The binder covered a largely hydrophobic surface of its target, an SCP2 domain-containing protein from Actinomycetota. Helices and strands contributed aliphatic and aromatic side chains to this surface, together with several charged ones. The binder was an antibody Fv, and each mutant was made from the best design so far and compared with it. All structures and outcomes described here came from computation, and no affinity was measured.

Target sequence: MNKEIFNYLETVTQSLNINNKDNLNKIYLQIISDEDITTINLGNSNIGFENEVDYLIIKMDESTFFNLKDNKKHPEDLMFDEKIKIKGNLDLLK

Starting design: VH: EVQLVESGGGLVQPGRSLRLSCTASGFTFSDAWMSWVRQAPGKGLEWVAEIKNEESNYHTEYAESVKGRFTISRDDSKSIVYLQMNSLRTEDTALYYCTRVLPIVLPNLLRISFFIYVWGKGTTVTVSS VL: DIQMTQSPSSVSASVGDRVTITCRASQSVSNYLNWYQQKPGKAPKLLIYAASYLKSGVPSRFSGSGSGTDFTLTISSLQPEDFASYFCQQTLVYPRTFGGGTKVEME

Here is the predicted structure of the unmutated complex.
Amino acid sequence: MNKEIFNYLETVTQSLNINNKDNLNKIYLQIISDEDITTINLGNSNIGFENEVDYLIIKMDESTFFNLKDNKKHPEDLMFDEKIKIKGNLDLLK
Amino acid sequence: EVQLVESGGGLVQPGRSLRLSCTASGFTFSDAWMSWVRQAPGKGLEWVAEIKNEESNYHTEYAESVKGRFTISRDDSKSIVYLQMNSLRTEDTALYYCTRVLPIVLPNLLRISFFIYVWGKGTTVTVSS
Amino acid sequence: DIQMTQSPSSVSASVGDRVTITCRASQSVSNYLNWYQQKPGKAPKLLIYAASYLKSGVPSRFSGSGSGTDFTLTISSLQPEDFASYFCQQTLVYPRTFGGGTKVEME
Repeated sequence: MNKEIFNYLETVTQSLNINNKDNLNKIYLQIISDEDITTINLGNSNIGFENEVDYLIIKMDESTFFNLKDNKKHPEDLMFDEKIKIKGNLDLLK
Repeated sequence: EVQLVESGGGLVQPGRSLRLSCTASGFTFSDAWMSWVRQAPGKGLEWVAEIKNEESNYHTEYAESVKGRFTISRDDSKSIVYLQMNSLRTEDTALYYCTRVLPIVLPNLLRISFFIYVWGKGTTVTVSS
Repeated sequence: DIQMTQSPSSVSASVGDRVTITCRASQSVSNYLNWYQQKPGKAPKLLIYAASYLKSGVPSRFSGSGSGTDFTLTISSLQPEDFASYFCQQTLVYPRTFGGGTKVEME
């Protein structure tokens, strides 16, 4: 797993209002790098997915992550091209 | 090429029923959220109904003006969305668009927006005596 | 339901003019606000989502601003292809209500 991904996630989650912290524990980023899949809990940074009833997973490969983070590609193009997949309860991000 | 093709519109009398169909191609239909938006002649857009995917238990939502009369449904094996319209009224006269709703993840990863990504060409429903 | 009030309902303008269209929500929708363009006889198409994000391929003369209840679509220098109707839509809650539209027409 690229260290820059973890550093960015820490920056993003630290910039959030404390009021969203409980929902962050239900939100996961899943990064695919070559054949490895890493699932990161956004609330506590633990690796792995716990079987939960109410959750959200955002899935993408490593190049897509950087294209999105660095504004190199439009978010809607990444979604339309199915480079980003979303599974679960989208209301956790409202 | 992404396409949404509506059919089933026509001229009907008030109180009658009509079923609209929308055939989808060019994307993974079973993952998509689908909706209907209508536009009366010379008027603005009105959101009508939405149906989510199987993962979201096919949850549906309706505009108050059609609730109890219209039913949105889907057949994932055929990639078709339906709008069953019962007890039609003259104010239901409109061009009906089948649409695909796209959630979008913003660069900070922690905000999702929703918009209508794909619109069909529409099918005309005229309710008149 | 959240009512979306759009103004003006129509505007006459010339190529090169700056055009401003406003959209007001009856209660806060945060930044869950989209703008669509519709030309006569065509389906609408997305211009702006999340209040200020320009969809890929939309010219930079289009911009969106606002948060909460008051939103603005601006065309900095009107082009011939921009004569159309424009609609806002909130997506915070169901129903996902549209504004009444603004027709931008040639003077």

Residues are numbered sequentially along each chain, not by an antibody scheme; binder residues carry VH or VL, and unprefixed residues belong to the target. In the starting model, the long CDR-H3 lay across helical residues such as Tyr8, Phe65, Pro75, Met79 and Leu90 and reached the strand residue Ile86. The light chain formed hydrogen bonds with Glu76, Asp77 and Lys94.

## VH Y117D

The first mutant placed aspartate at the end of CDR-H3, where VH Tyr117 had rested against Phe80. It ranked worse and was set aside. No reliable pose emerged, but a short, charged side chain would be expected to cover a phenyl ring less well than tyrosine.

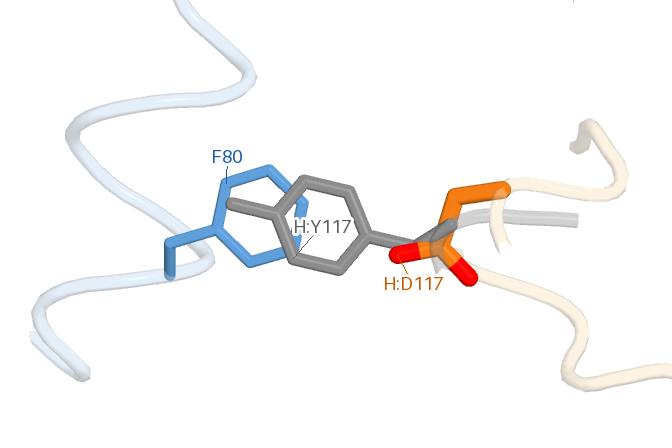
VH Y117D beside Phe80, with the old side chain in gray, the new one in orange and the target in blue. Only one of the repeated predictions is pictured each time, with dashes for its possible hydrogen bonds; the text counts only contacts that most of the models share.

## VH I104R

Arginine replaced VH Ile104, a CDR-H3 residue that touched Pro75, Glu76 and Met79. Computed binding went down, and the complex could not be modelled with confidence. Although Glu76 offered an opposite charge, this helical patch probably suited a compact hydrocarbon side chain better.

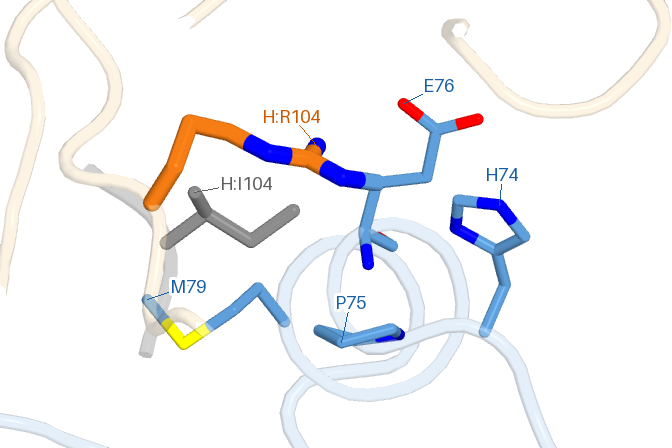
VH I104R with target residues His74, Pro75, Glu76 and Met79.

## VH Y117I + VL L54F

This mutant changed both VH Tyr117, the partner of Phe80, and VL Leu54 in CDR-L2, which only grazed His74 and Glu76. It was a poorer predicted binder, with an uncertain pose. Loss of the tyrosine ring would agree with the VH Y117D result, but the effects of the two edits could not be separated.

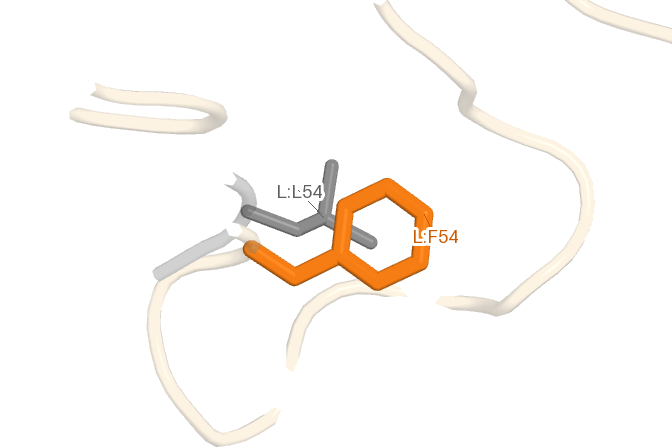
VL L54F, with no target residue near enough to be drawn.

## VH T28I

In CDR-H1, isoleucine replaced VH Thr28, which had hydrogen-bonded to Glu82. The ranking hardly moved, and threonine was retained. Isoleucine lay against Glu82 without the bond, suggesting that the bond contributed little or that the new packing made up for it.

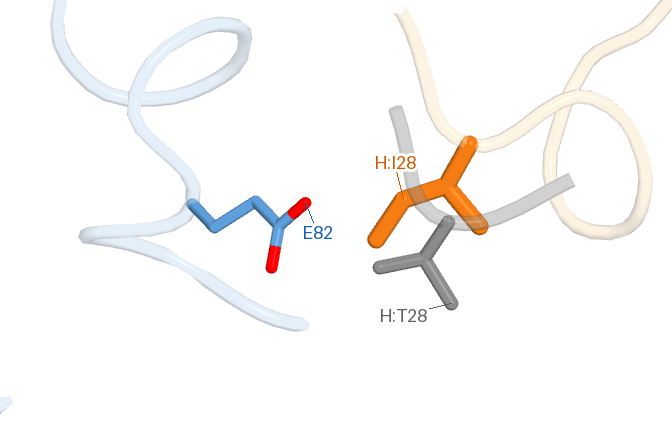
VH T28I next to target residue Glu82.

## VH P103Y + VL K55N

Tyrosine replaced VH Pro103, which sat against Ile86 and Leu90 from CDR-H3, and asparagine replaced VL Lys55, which brushed His74 and Glu76 from CDR-L2. The pair was computed to be unfavorable and gave no dependable structure. Tyrosine may have crowded the site or altered the loop, although the VL edit could also have been responsible.

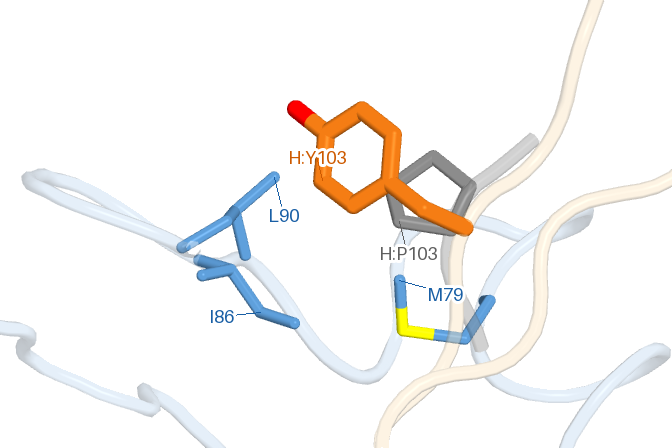
VH P103Y with target residues Met79, Ile86 and Leu90.

## VH E55S

VH Glu55 in CDR-H2, which lay against Lys87, was shortened to serine. Computed binding was about the same, and the edit was not kept. Serine made only marginal contact with Lys87 and Gly88, so the glutamate apparently added little despite its complementary charge.

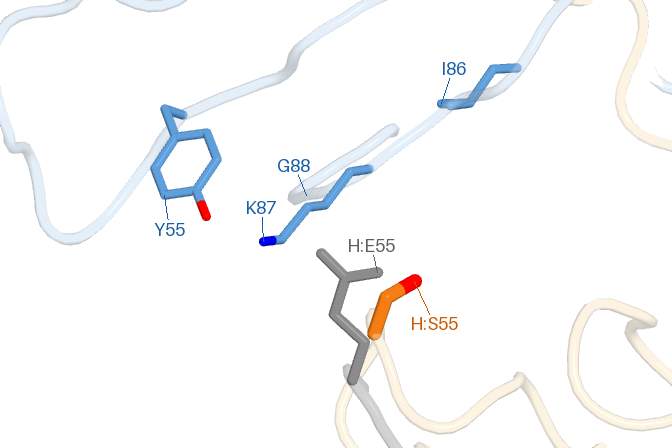
VH E55S with target residues Tyr55, Ile86, Lys87 and Gly88.

## VH I112W

Tryptophan took the place of VH Ile112, a CDR-H3 residue in contact with Leu93. The mutant ranked about level with the best design so far and did not displace it. The indole reached Ile58 as well as Leu93, and VL Tyr32 met Lys94, but VH Val105 lost Ile86. These changes may have offset one another.

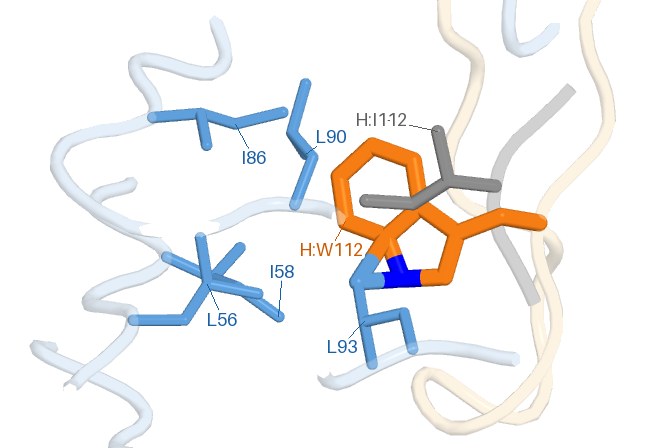
VH I112W among target residues Leu56, Ile58, Ile86, Leu90 and Leu93.

## VL Y49K

The framework residue VL Tyr49, which both lay against Glu76 and hydrogen-bonded to it, became lysine. This mutant was predicted to bind worse. Its pose was too uncertain to interpret, but a flexible cation seemed a poor substitute for a ring that supplied surface contact and held a hydroxyl in place.

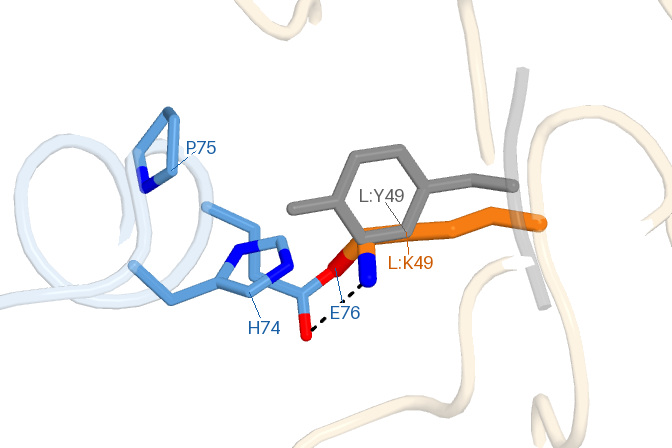
VL Y49K with target residues His74, Pro75 and Glu76.

## VH N108W

VH Asn108, midway along CDR-H3 and in light contact with Tyr8 and Val12, was enlarged to tryptophan. The edit was computed to be roughly neutral and was left behind. The ring covered Tyr8, Phe65, Leu68 and Lys69, while VH Val105 gained Leu93 and VH Leu106 gained Pro75. However, VH Pro107 lost its backbone hydrogen bond to Tyr8, VH Leu109 lost Phe65 and VH Leu110 lost Val12. The loop appeared to have traded one set of contacts for another.

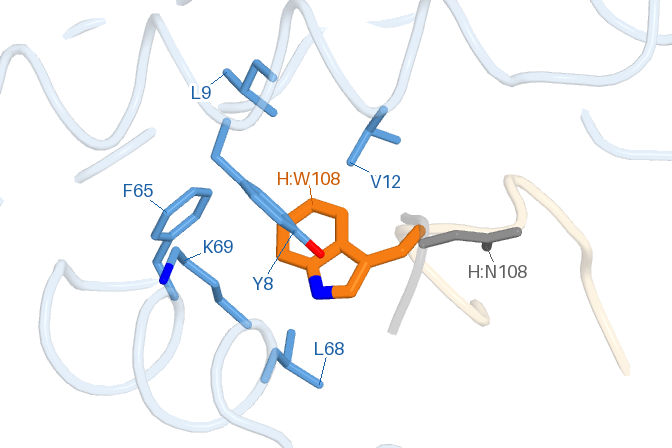
VH N108W with target residues Tyr8, Val12, Phe65, Leu68 and Lys69.

## VH S56Y

Tyrosine was introduced at VH Ser56, a CDR-H2 residue with no consistent target contact. The mutant ranked far better and became the best design so far. Tyrosine hydrogen-bonded to the backbone of Gly88 and rested on Leu90; elsewhere, VH Phe27 and VH Arg100 met Phe80, and VH Val105 met Met79. The longer side chain probably bridged a gap, matching its hydroxyl to the loop backbone and its ring to a nonpolar neighbor.

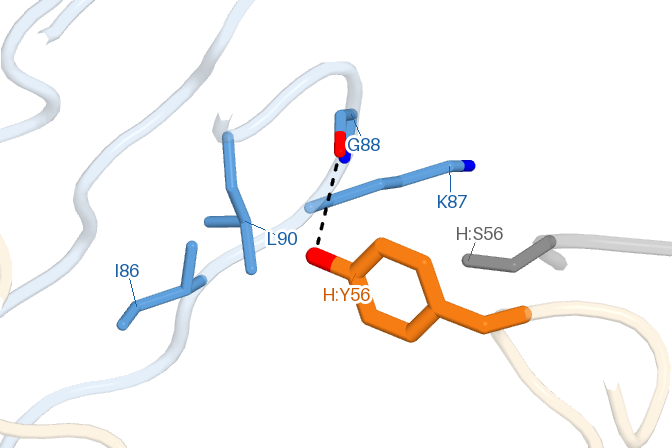
VH S56Y with target residues Ile86, Lys87, Gly88 and Leu90.

## VH I104M + VH L110G

With VH Tyr56 in place, two CDR-H3 residues were changed: VH Ile104, on Pro75, Glu76 and Met79, and VH Leu110, on Val12 and Leu16. Computed binding went down sharply. Methionine kept the isoleucine's partners, whereas glycine merely skimmed Leu16 and Leu93. Despite some new contacts elsewhere, VH Phe27 lost Phe80 and VH Val105 lost Met79 and Ile84. Removing the leucine side chain and loosening the loop was the likelier cause, though neither edit was tested alone.

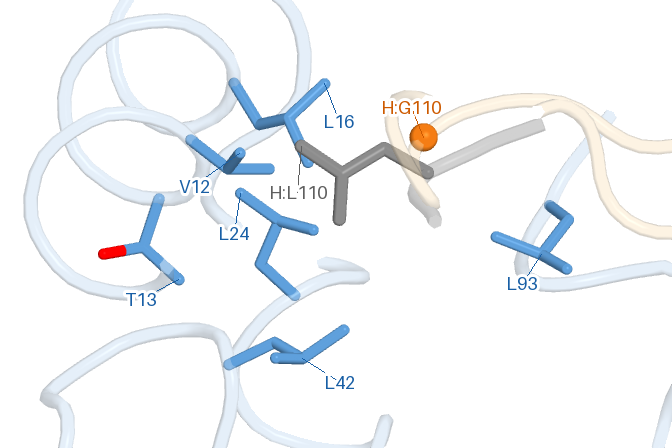
VH L110G with target residues Val12, Thr13, Leu16, Leu24, Leu42 and Leu93.

## VH N108D

VH Asn108, still only grazing Tyr8 and Val12, was changed to aspartate. The result was a better predicted binder, and the edit was carried forward. Aspartate touched the same residues just as lightly, while VH Pro103 gained contact with Ile86. The local contacts did not explain the improvement; an effect of charge or loop conformation was possible.

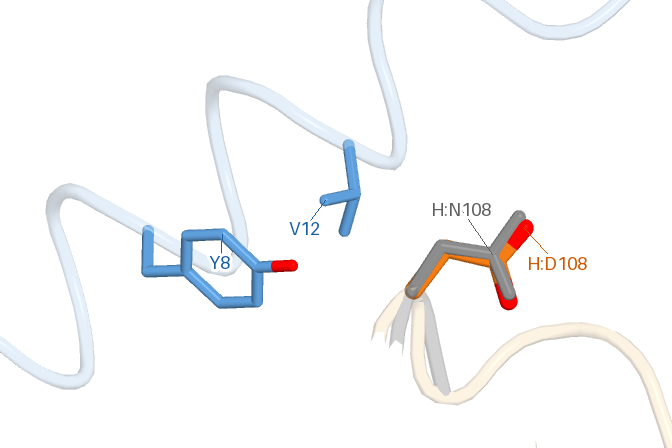
VH N108D beside target residues Tyr8 and Val12.

## VH L109P

Proline replaced the adjacent VH Leu109, which had lain against Phe65. This edit was computed to be strongly unfavorable. Proline made only a glancing contact with Leu16, VH Pro107 lost Pro75 and its hydrogen bond to Tyr8, and VH Leu110 exchanged Val12 for Ile58 and Leu93. Because proline restricts the backbone, it probably reshaped the loop as well as removing a hydrophobic contact.

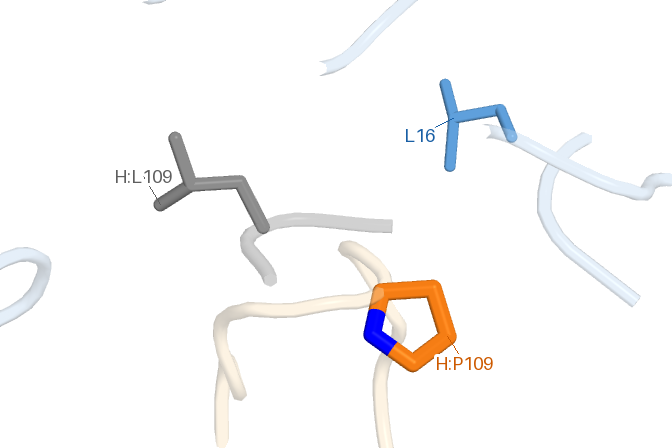
VH L109P near target residue Leu16, with the old binder laid onto the new pose.

## VH P103V + VH I104V

Valines replaced both VH Pro103, which touched Ile86, and VH Ile104, which touched Pro75, Glu76 and Met79. Computed binding went up, and both edits joined the best design so far. VH Val104 kept the isoleucine's partners, while VH Val103 lightly met Met79, Ile86 and Leu90. VH Ile112 exchanged Ile86 for Leu90, VH Tyr117 gained Glu76, and VH Val105 lost Ile84. The loop may have settled more comfortably, but neither edit could be credited individually.

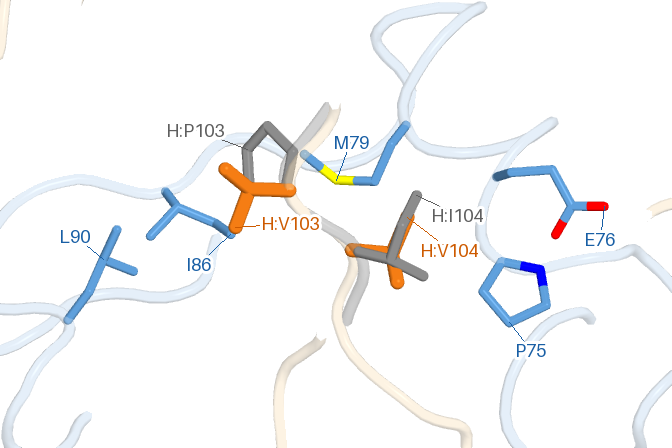
VH P103V + VH I104V with target residues Pro75, Glu76, Met79, Ile86 and Leu90.

## VH V105Y

VH Val105 in CDR-H3, now against the strand residues Ile58 and Ile86, became tyrosine. The mutant ranked worse. The ring contacted Ile58, Met60, Leu68 and Leu93, but the hydrogen bond from VH Pro107 to Tyr8 disappeared and VH Leu110 lost Thr13. Accommodating the larger side chain probably displaced the neighboring stretch of loop.

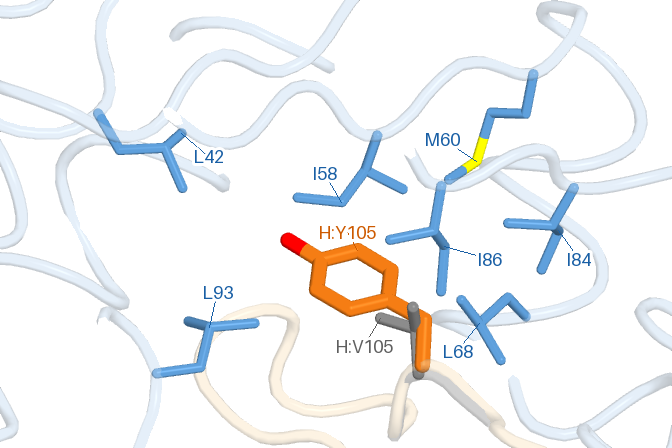
VH V105Y among target residues Ile58, Met60, Leu68, Ile86 and Leu93.

## VH D31Y

Tyrosine replaced VH Asp31 in CDR-H1, whose negative charge lay close to that of Glu82. Predicted binding was essentially unchanged, so aspartate stayed. Tyrosine removed the like-charge pairing and leaned on Glu82, which suggested that any repulsion had been mild, perhaps because solvent screened it.

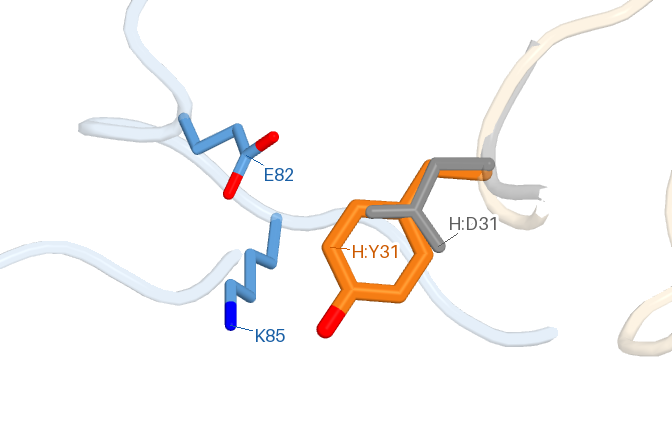
VH D31Y with target residues Glu82 and Lys85.

## VH V104W

VH Val104, seated against Pro75, Glu76 and Met79, was enlarged to tryptophan. The mutant was predicted to bind far worse. Tryptophan kept Pro75 and Met79 but not Glu76, which VH Leu102 also lost, and VH Phe27 and VH Arg100 came away from Phe80. The indole was probably too bulky to let the binder sit closely against this helix.

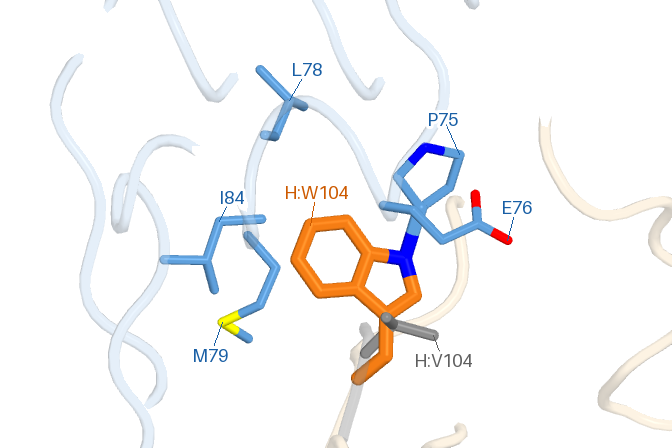
VH V104W with target residues Pro75, Glu76, Leu78, Met79 and Ile84.

## The final design and its interface

The best design overall carried VH S56Y + VH P103V + VH I104V + VH N108D. It ranked far better than the start, and its interface was predicted with confidence.

Final design: VH: EVQLVESGGGLVQPGRSLRLSCTASGFTFSDAWMSWVRQAPGKGLEWVAEIKNEEYNYHTEYAESVKGRFTISRDDSKSIVYLQMNSLRTEDTALYYCTRVLVVVLPDLLRISFFIYVWGKGTTVTVSS VL: DIQMTQSPSSVSASVGDRVTITCRASQSVSNYLNWYQQKPGKAPKLLIYAASYLKSGVPSRFSGSGSGTDFTLTISSLQPEDFASYFCQQTLVYPRTFGGGTKVEME

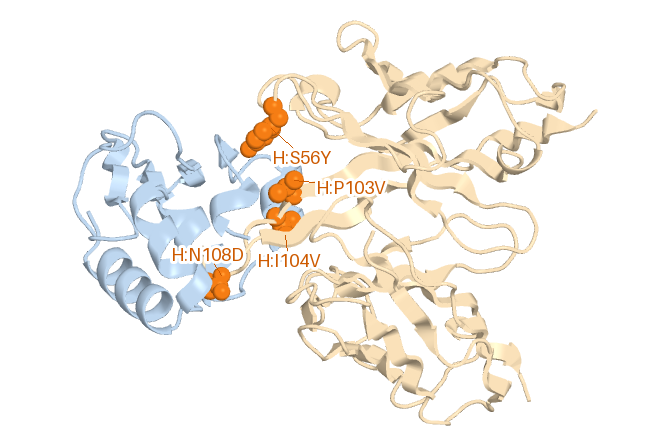
The final complex, with the target in pale blue, the binder in pale orange and side chains that differ from the start as orange spheres.

The predictions favored a hydrophobic CDR-H3 with side chains of moderate size: VH Val104 on Pro75, Glu76 and Met79, VH Val105 on Ile58 and Ile86, VH Leu109 on Phe65, and VH Leu110 on Val12, Thr13 and Leu16. The backbone of VH Pro107 bonded to Tyr8. Aspartate was preferred at VH 108 despite little direct contact, and valine at VH 103 was supported only together with VH Val104.

Around this loop, the predictions favored tyrosines. VH Tyr56 joined the Gly88 backbone to Leu90, VL Tyr49 engaged Glu76, and VH Tyr117 covered Phe80. The edits tried at VH 28, 31 and 55, facing Glu82 and Lys87, made little difference, and tryptophan was tolerated without benefit at VH 108 and 112.

The changes to avoid, by these predictions, were large aromatics at VH 104 and 105, positive charges at VH 104 or VL 49 despite the nearby Glu76, aspartate at VH 117, proline at VH 109 and probably glycine at VH 110. This surface appeared to reward added contact when it left the hydrophobic loop well seated.